The target is a zinc ribbon domain-containing protein from Lachnospiraceae, or possibly one domain of it.

Target sequence: MIQYICKQCGAQLELSNAGGLRCPYCGARAFLSDAELKGNAEFRKKLLSYYKAKADAKEQDYSGDTLFETNGSVSYRMQNGKTLTLSYMDRYSYPELVCYLCLETVVYVFDREEGANAFLHGISKLAFPAADVKLVRCFPQLKSKIYLDEGKLCLVYIRKPYFYPAEVFAPFASEHLAWVISRMENICCALEYSGLEHGNMTAESLFINPMTHEGMLFGDWRAVKKKESKRDLRDLREAAKSVAKDVHHPRELETFLQSEPAADAYADFAAWDQVIEIGFGGHHFTKMD

Starting binder: MDPETIRRLRRIIINLLVILQKAYKKARKAGDPELAKIVRELIIIALQELFDFYDDYGRDYRR

In silico complex, binder last:
Amino acid sequence: MIQYICKQCGAQLELSNAGGLRCPYCGARAFLSDAELKGNAEFRKKLLSYYKAKADAKEQDYSGDTLFETNGSVSYRMQNGKTLTLSYMDRYSYPELVCYLCLETVVYVFDREEGANAFLHGISKLAFPAADVKLVRCFPQLKSKIYLDEGKLCLVYIRKPYFYPAEVFAPFASEHLAWVISRMENICCALEYSGLEHGNMTAESLFINPMTHEGMLFGDWRAVKKKESKRDLRDLREAAKSVAKDVHHPRELETFLQSEPAADAYADFAAWDQVIEIGFGGHHFTKMD
Amino acid sequence: MDPETIRRLRRIIINLLVILQKAYKKARKAGDPELAKIVRELIIIALQELFDFYDDYGRDYRR
């Protein structure tokens, strides 16, 4: 295993099965350069195994999701006296909220019921004309609601197999960054249709499936509000920049990331589509190798 | 379908969305909620085509 030293605290960084570098002591994250990625045979082998298993599969299931790795466990007491135990790969902290990445679920545990109610209300503002509208698949689907002890409340959302926060695959080669940007533009168009601003679009809150090039927006839905700004389109650029570091990208892509967003998500997507045409010679998805 | 046709259709759908959003804003400014509703129905159809388009043509390319 290649060893890297945390620049903040001097501890050895660990390369996880998901391909990220994380300090076990201070929580700092590190991203590999293209040269480091080329030199990291273990990381590349795991990523290739992941792609091969999913590229050839006709049926998607969790048994083929070989990048998933249980790294921790936590238990909560439920109001009915039973214990809820979560086995998770990673966890994400928000004010009065912890989000757990589990094999079959994305689990939000709120310190107070009010936070969970605000979260549910935020998602409920999505305004699509029917439940079978394909846009719905980009947004969290509630599986269960669990009342915990001490006033806590747990919201359990479905994690489809192979979906991970985009940051797990960072840093991105340009072709992969391009389709991830396209998915963020798609999500922003769906939010525009509903007239909503999410306010928490990041490389951590955007989940992607590298085999299908699908995207799903998780993150913190408590602050969702009526769209009155270009915030999500600016956040799209910041998320893309955070996973683009230390990799050379076409000038047109770099210029787009520095640009002021267009007036709305549809116009911004049109601008992005021109970047694909000029910078990449057309739109071609590439599987992550 | 060949790559050039795919690219042209994608651009048509994206440009349609831009035009429909402008029409939506005009209908709202005019205070015509029935027209605005009709335009939104067209927008959602175009959005679904855009999502289908990326699902159908953009994800199965092989190197």

Every structure and binding change described here is a computational prediction, not an observation.

How should a candidate with glutamate in place of Gln48, in the binder's second helix, compare with the start?

Result: Likely comparable in binding. Gln48 rests against target Val133. Glutamate keeps that contact, reaches Lys134 and hydrogen-bonds to the backbone of Lys134 and Leu135, yet these additions bring no clear gain. The starting design remains the parent.

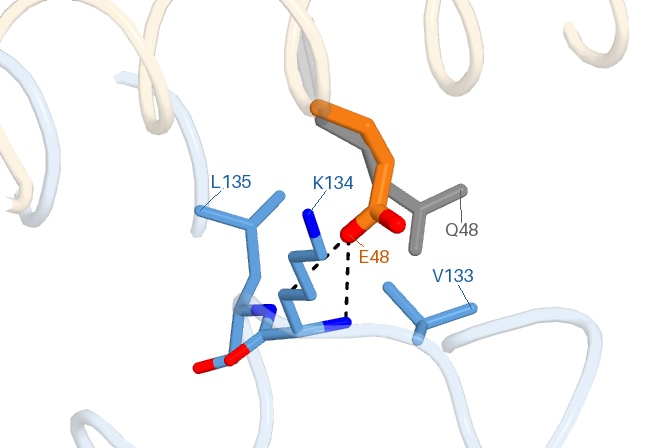
Glutamate in place of Gln48 near target Val133, Lys134 and Leu135, with the old side chain gray, the new one orange and target residues blue. Only one of the repeated predictions is pictured each time, with dashes for its possible hydrogen bonds; the text counts only contacts that most of the models share.

Does serine in place of Asp52, also in the second helix, make a stronger binder, a weaker one or neither?

Result: A predicted stronger binder. Aspartate forms a salt bridge with target Lys134, whereas serine only grazes it and the binder shifts position. Losing a bridge does not explain a gain, though the smaller residue may let the helix settle better. This candidate becomes the parent.

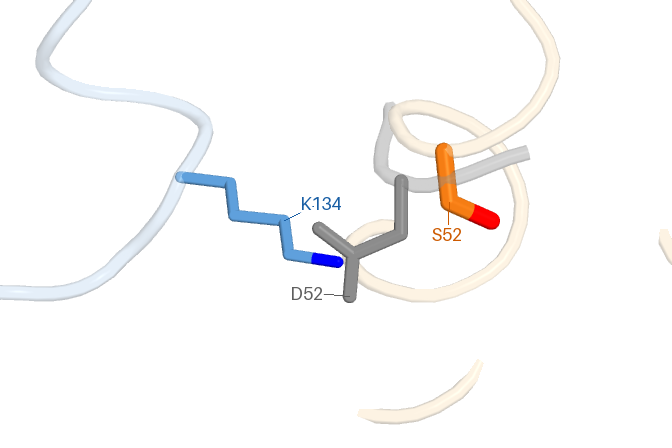
Serine in place of Asp52, beside target Lys134.

Is the effect on affinity of arginine in place of Tyr54, in the same helix, positive, negative or null?

Result: Essentially null, in the model. Tyrosine lies against target Arg183, while arginine hydrogen-bonds to the backbone of Thr212 in a shifted pose. One interaction seems to compensate for the other, and the parent stays.

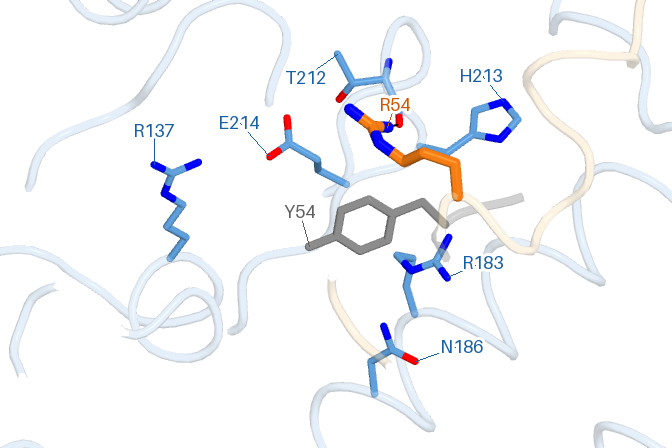
Arginine in place of Tyr54, with target Arg183, Asn186 and Thr212.

What are tyrosine in place of Arg40 and lysine in place of Leu47, both in the second helix, likely to do to binding?

Result: Likely diminish it greatly. In the parent, Arg40 leans on target Tyr193 and hydrogen-bonds to its backbone, while Leu47 nestles among target Leu135, Tyr193 and Tyr266. The candidate cannot be placed reliably on the target and is dropped. Burying a charge in that hydrophobic patch is a plausible cause, but neither edit is tested alone.

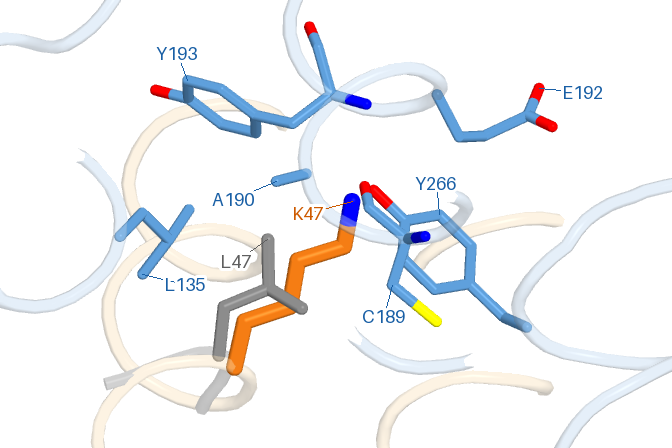
Lysine in place of Leu47, overlaid on the parent's pose near target Leu135, Tyr193 and Tyr266.

Would you expect tyrosine in place of Arg10, in the first helix, and glycine in place of Tyr61, in the tail, to destabilise the complex?

Result: No, the complex is likely stabilised. Position 10 trades a salt bridge with target Asp273 for packing against Phe269, His283 and Phe285, an aromatic cluster that should suit a ring. Tyr61 has no lasting contact, but flexible glycine makes a backbone hydrogen bond with target His284. The pose shifts, and binder Phe53 also reaches target Phe285. The edits share the credit, and both enter the parent.

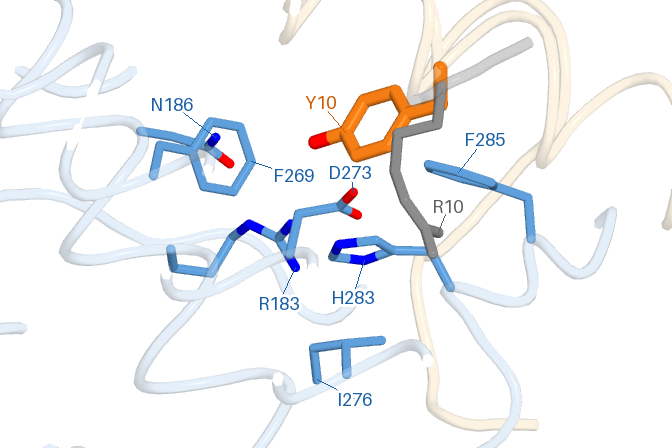
Tyrosine in place of Arg10, with target Phe269, Asp273, His283 and Phe285.

What, if anything, would tryptophan in place of Ile44 and asparagine in place of Phe51, both in the second helix, do to binding strength?

Result: Probably weaken it sharply. Ile44 touches target Pro129 and Tyr193, and tryptophan adds Phe128, Val133 and Leu135. Phe51 covers target Lys134, Leu135, Cys138 and Asn186, of which asparagine retains only Leu135. The binder moves and sheds contacts elsewhere. Crowding at 44, lost hydrophobic cover at 51, or both could be responsible. The parent is unchanged.

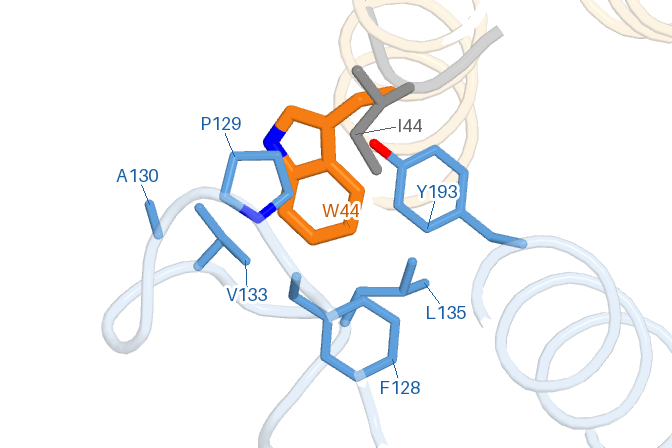
Tryptophan in place of Ile44, among target Phe128, Pro129, Val133, Leu135 and Tyr193.

How should a candidate with histidine in place of Tyr54 and serine in place of Gly58, in the tail, compare with the parent?

Result: Binding is likely impaired. Tyr54 has no persistent contact in this parent, and Gly58 only skims target residues 285 to 287. Histidine gains a hydrogen bond to target Arg183, and serine a backbone one to Thr286. However, binder Phe53 loses target Phe285, and binder Arg59 loses Met211 and Thr212. The new bonds may come at their neighbours' expense, and neither edit is kept.

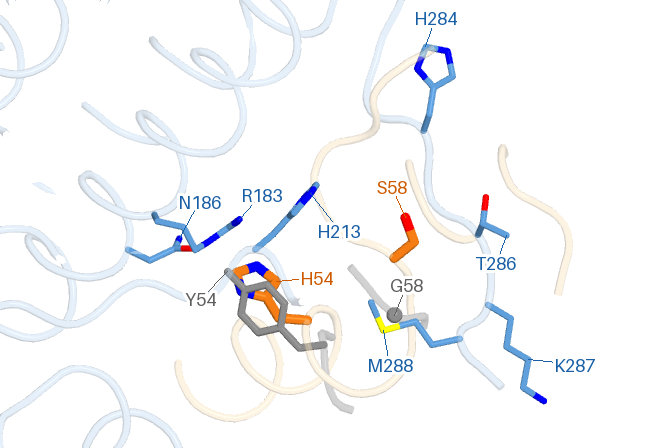
Histidine in place of Tyr54 and serine in place of Gly58, with target Arg183 and Thr286.

Do phenylalanine in place of Ile14, in the first helix, and serine in place of Arg59, in the tail, make a stronger binder, a weaker one or neither?

Result: A much weaker binder is predicted. Phenylalanine meets the same target residues as isoleucine, Phe269, Ala270 and Asp273, but binder Tyr10 loses Phe269. Serine keeps arginine's bonds to target His213 and Thr286, while forfeiting a salt bridge with Asp34 and contacts with Met211, Thr212 and Met288. Extra bulk at 14 or shorter reach at 59 could be to blame. Both are discarded.

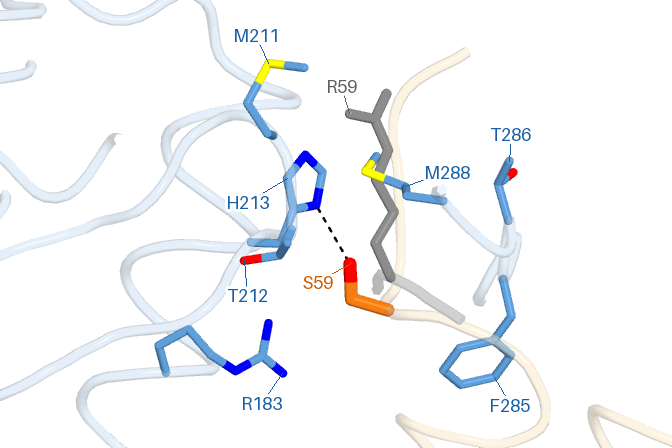
Serine in place of Arg59, near target Met211, Thr212, His213, Thr286 and Met288.

Is the effect on affinity of histidine in place of Arg40 positive, negative or null?

Result: Negative, as modelled. Like arginine, histidine rests on target Tyr193 and bonds to its backbone, so local contacts do not explain the drop. Farther away, binder Arg11 loses its salt bridge with target Glu277, and binder Arg59 its hydrogen bonds to Met211 and His213. The parent stands.

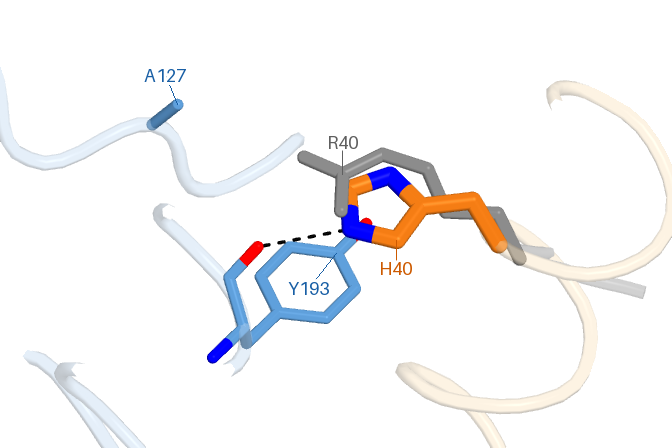
Histidine in place of Arg40, beside target Tyr193.

What is histidine in place of Arg40 likely to do to binding when combined with glutamate in place of Gln48?

Result: Likely enhance it. His40 again preserves the contacts with target Tyr193. Gln48 already bonds to the backbone of target Lys134, and glutamate extends the bonding and packing to Leu135, as suits a carboxylate accepting hydrogen bonds from backbone amides. Histidine alone hurt, and glutamate alone was neutral in the starting design, so the benefit appears to depend on context. Both edits pass into the parent.

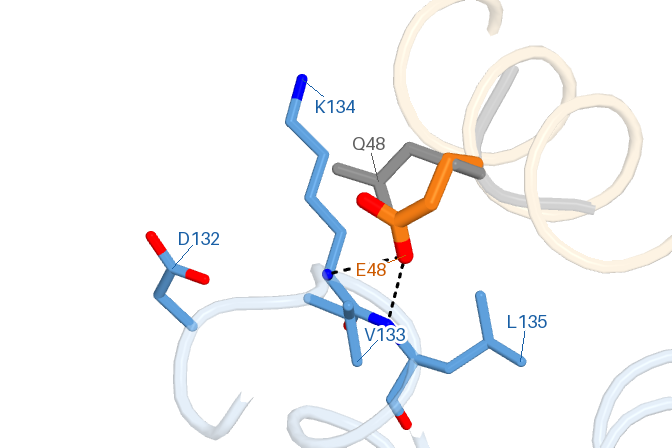
Glutamate in place of Gln48, with target Val133, Lys134 and Leu135.

Would you expect tyrosine in place of Asp55, in the second helix, and threonine in place of Arg62, in the tail, to destabilise the complex?

Result: Yes, it is likely destabilised severely. Asp55 forms salt bridges with target Lys134 and Arg137, whereas tyrosine merely lies against them and Glu214. Position 62 barely reaches the target with either residue. The lost charge pairing is the likelier cause, though it is not isolated, and the parent is retained.

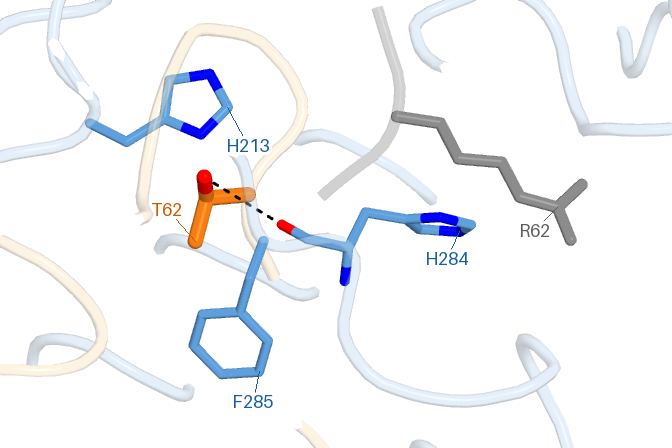
Threonine in place of Arg62, near target His213, His284 and Phe285.

What, if anything, would tryptophan in place of both Ser52 and Gly58 do to binding strength?

Result: Probably weaken it greatly. Position 52 exchanges a hydrogen bond to target Lys134 for packing against it. Position 58, previously in glancing contact, now presses on target His283 and bonds to its backbone. The pose shifts, and binder Ile6 and Tyr10 lose target Phe285, suggesting that the added bulk displaces useful packing. Neither edit is carried forward.

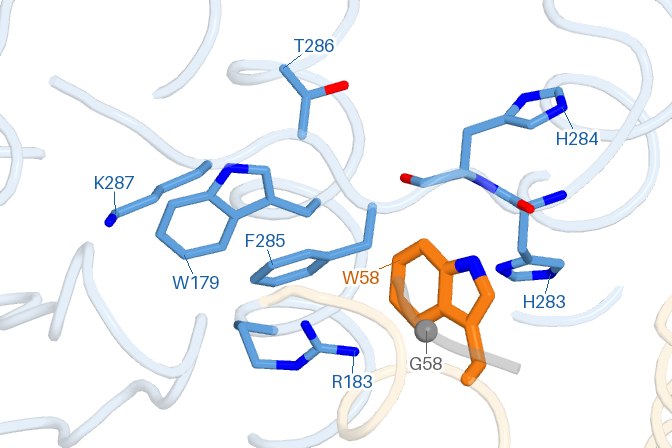
Tryptophan in place of Gly58, with target His283, His284 and Phe285.

How should a candidate with phenylalanine in place of Gln21, in the first helix, compare with the parent?

Result: Binding is likely much impaired. Glutamine sits against target Tyr266. Phenylalanine keeps that contact and adds Glu192 and Asp264, but a nonpolar ring may shield these acids from water without offering a hydrogen bond. The parent keeps glutamine.

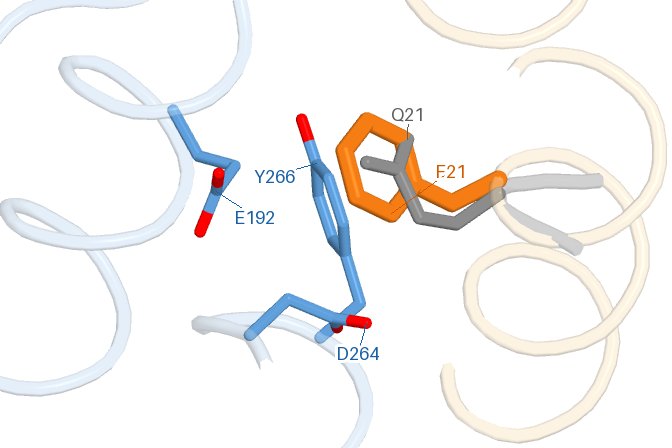
Phenylalanine in place of Gln21, near target Glu192, Asp264 and Tyr266.

Does tyrosine in place of Asp60, in the tail, make a stronger binder, a weaker one or neither?

Result: A far weaker binder, by prediction. Aspartate forms a salt bridge with target Arg183, hydrogen-bonds to Ser182 and His213, and touches His283 and Phe285. Tyrosine abandons this network for target Leu48 and Met288, suggesting that the small acid anchors the tail. The edit is not kept.

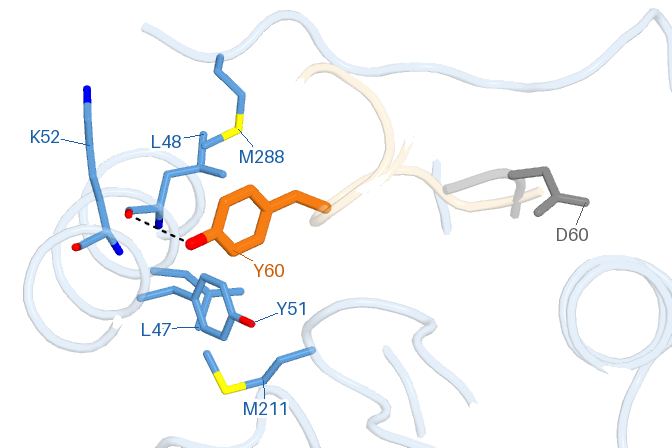
Tyrosine in place of Asp60, near target Leu48 and Met288.

The best design carries Tyr10, His40, Glu48, Ser52 and Gly61, and is predicted to bind far better than the start, with a confidently modelled interface.

Final binder: MDPETIRRLYRIIINLLVILQKAYKKARKAGDPELAKIVHELIIIALEELFSFYDDYGRDGRR

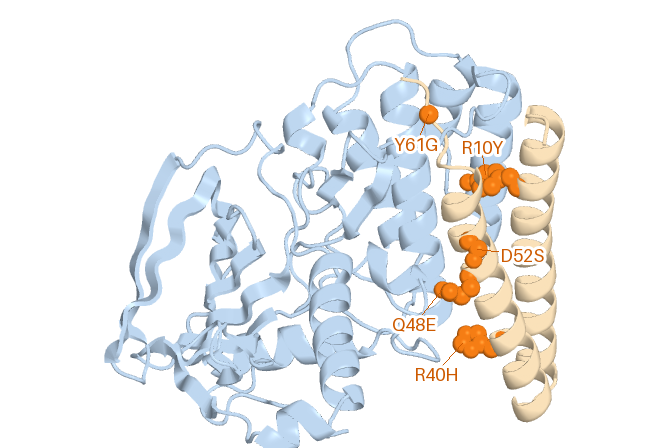
The final complex, with the target pale blue, the binder pale orange and the side chains that differ from the start as orange spheres.

The predictions favor a hydrophobic core, with binder Ile14 on target Phe269, and Ile44, Leu47 and Phe51 around target Leu135. They also favor an aromatic residue at 10 against target Phe269, His283 and Phe285, together with glycine at 61. Most of these preferences come from paired edits, so individual contributions are uncertain.

Around that core, the model prefers acids at binder positions 55 and 60, facing target Lys134, Arg137 and Arg183. It also prefers glutamate at 48 with histidine at 40, a small residue at 52, glycine at 58, a long arginine at 59 and polar glutamine at 21. It argues against charged or polar residues in the core, rings in place of the anchoring acids, and bulk added merely to touch more of the target.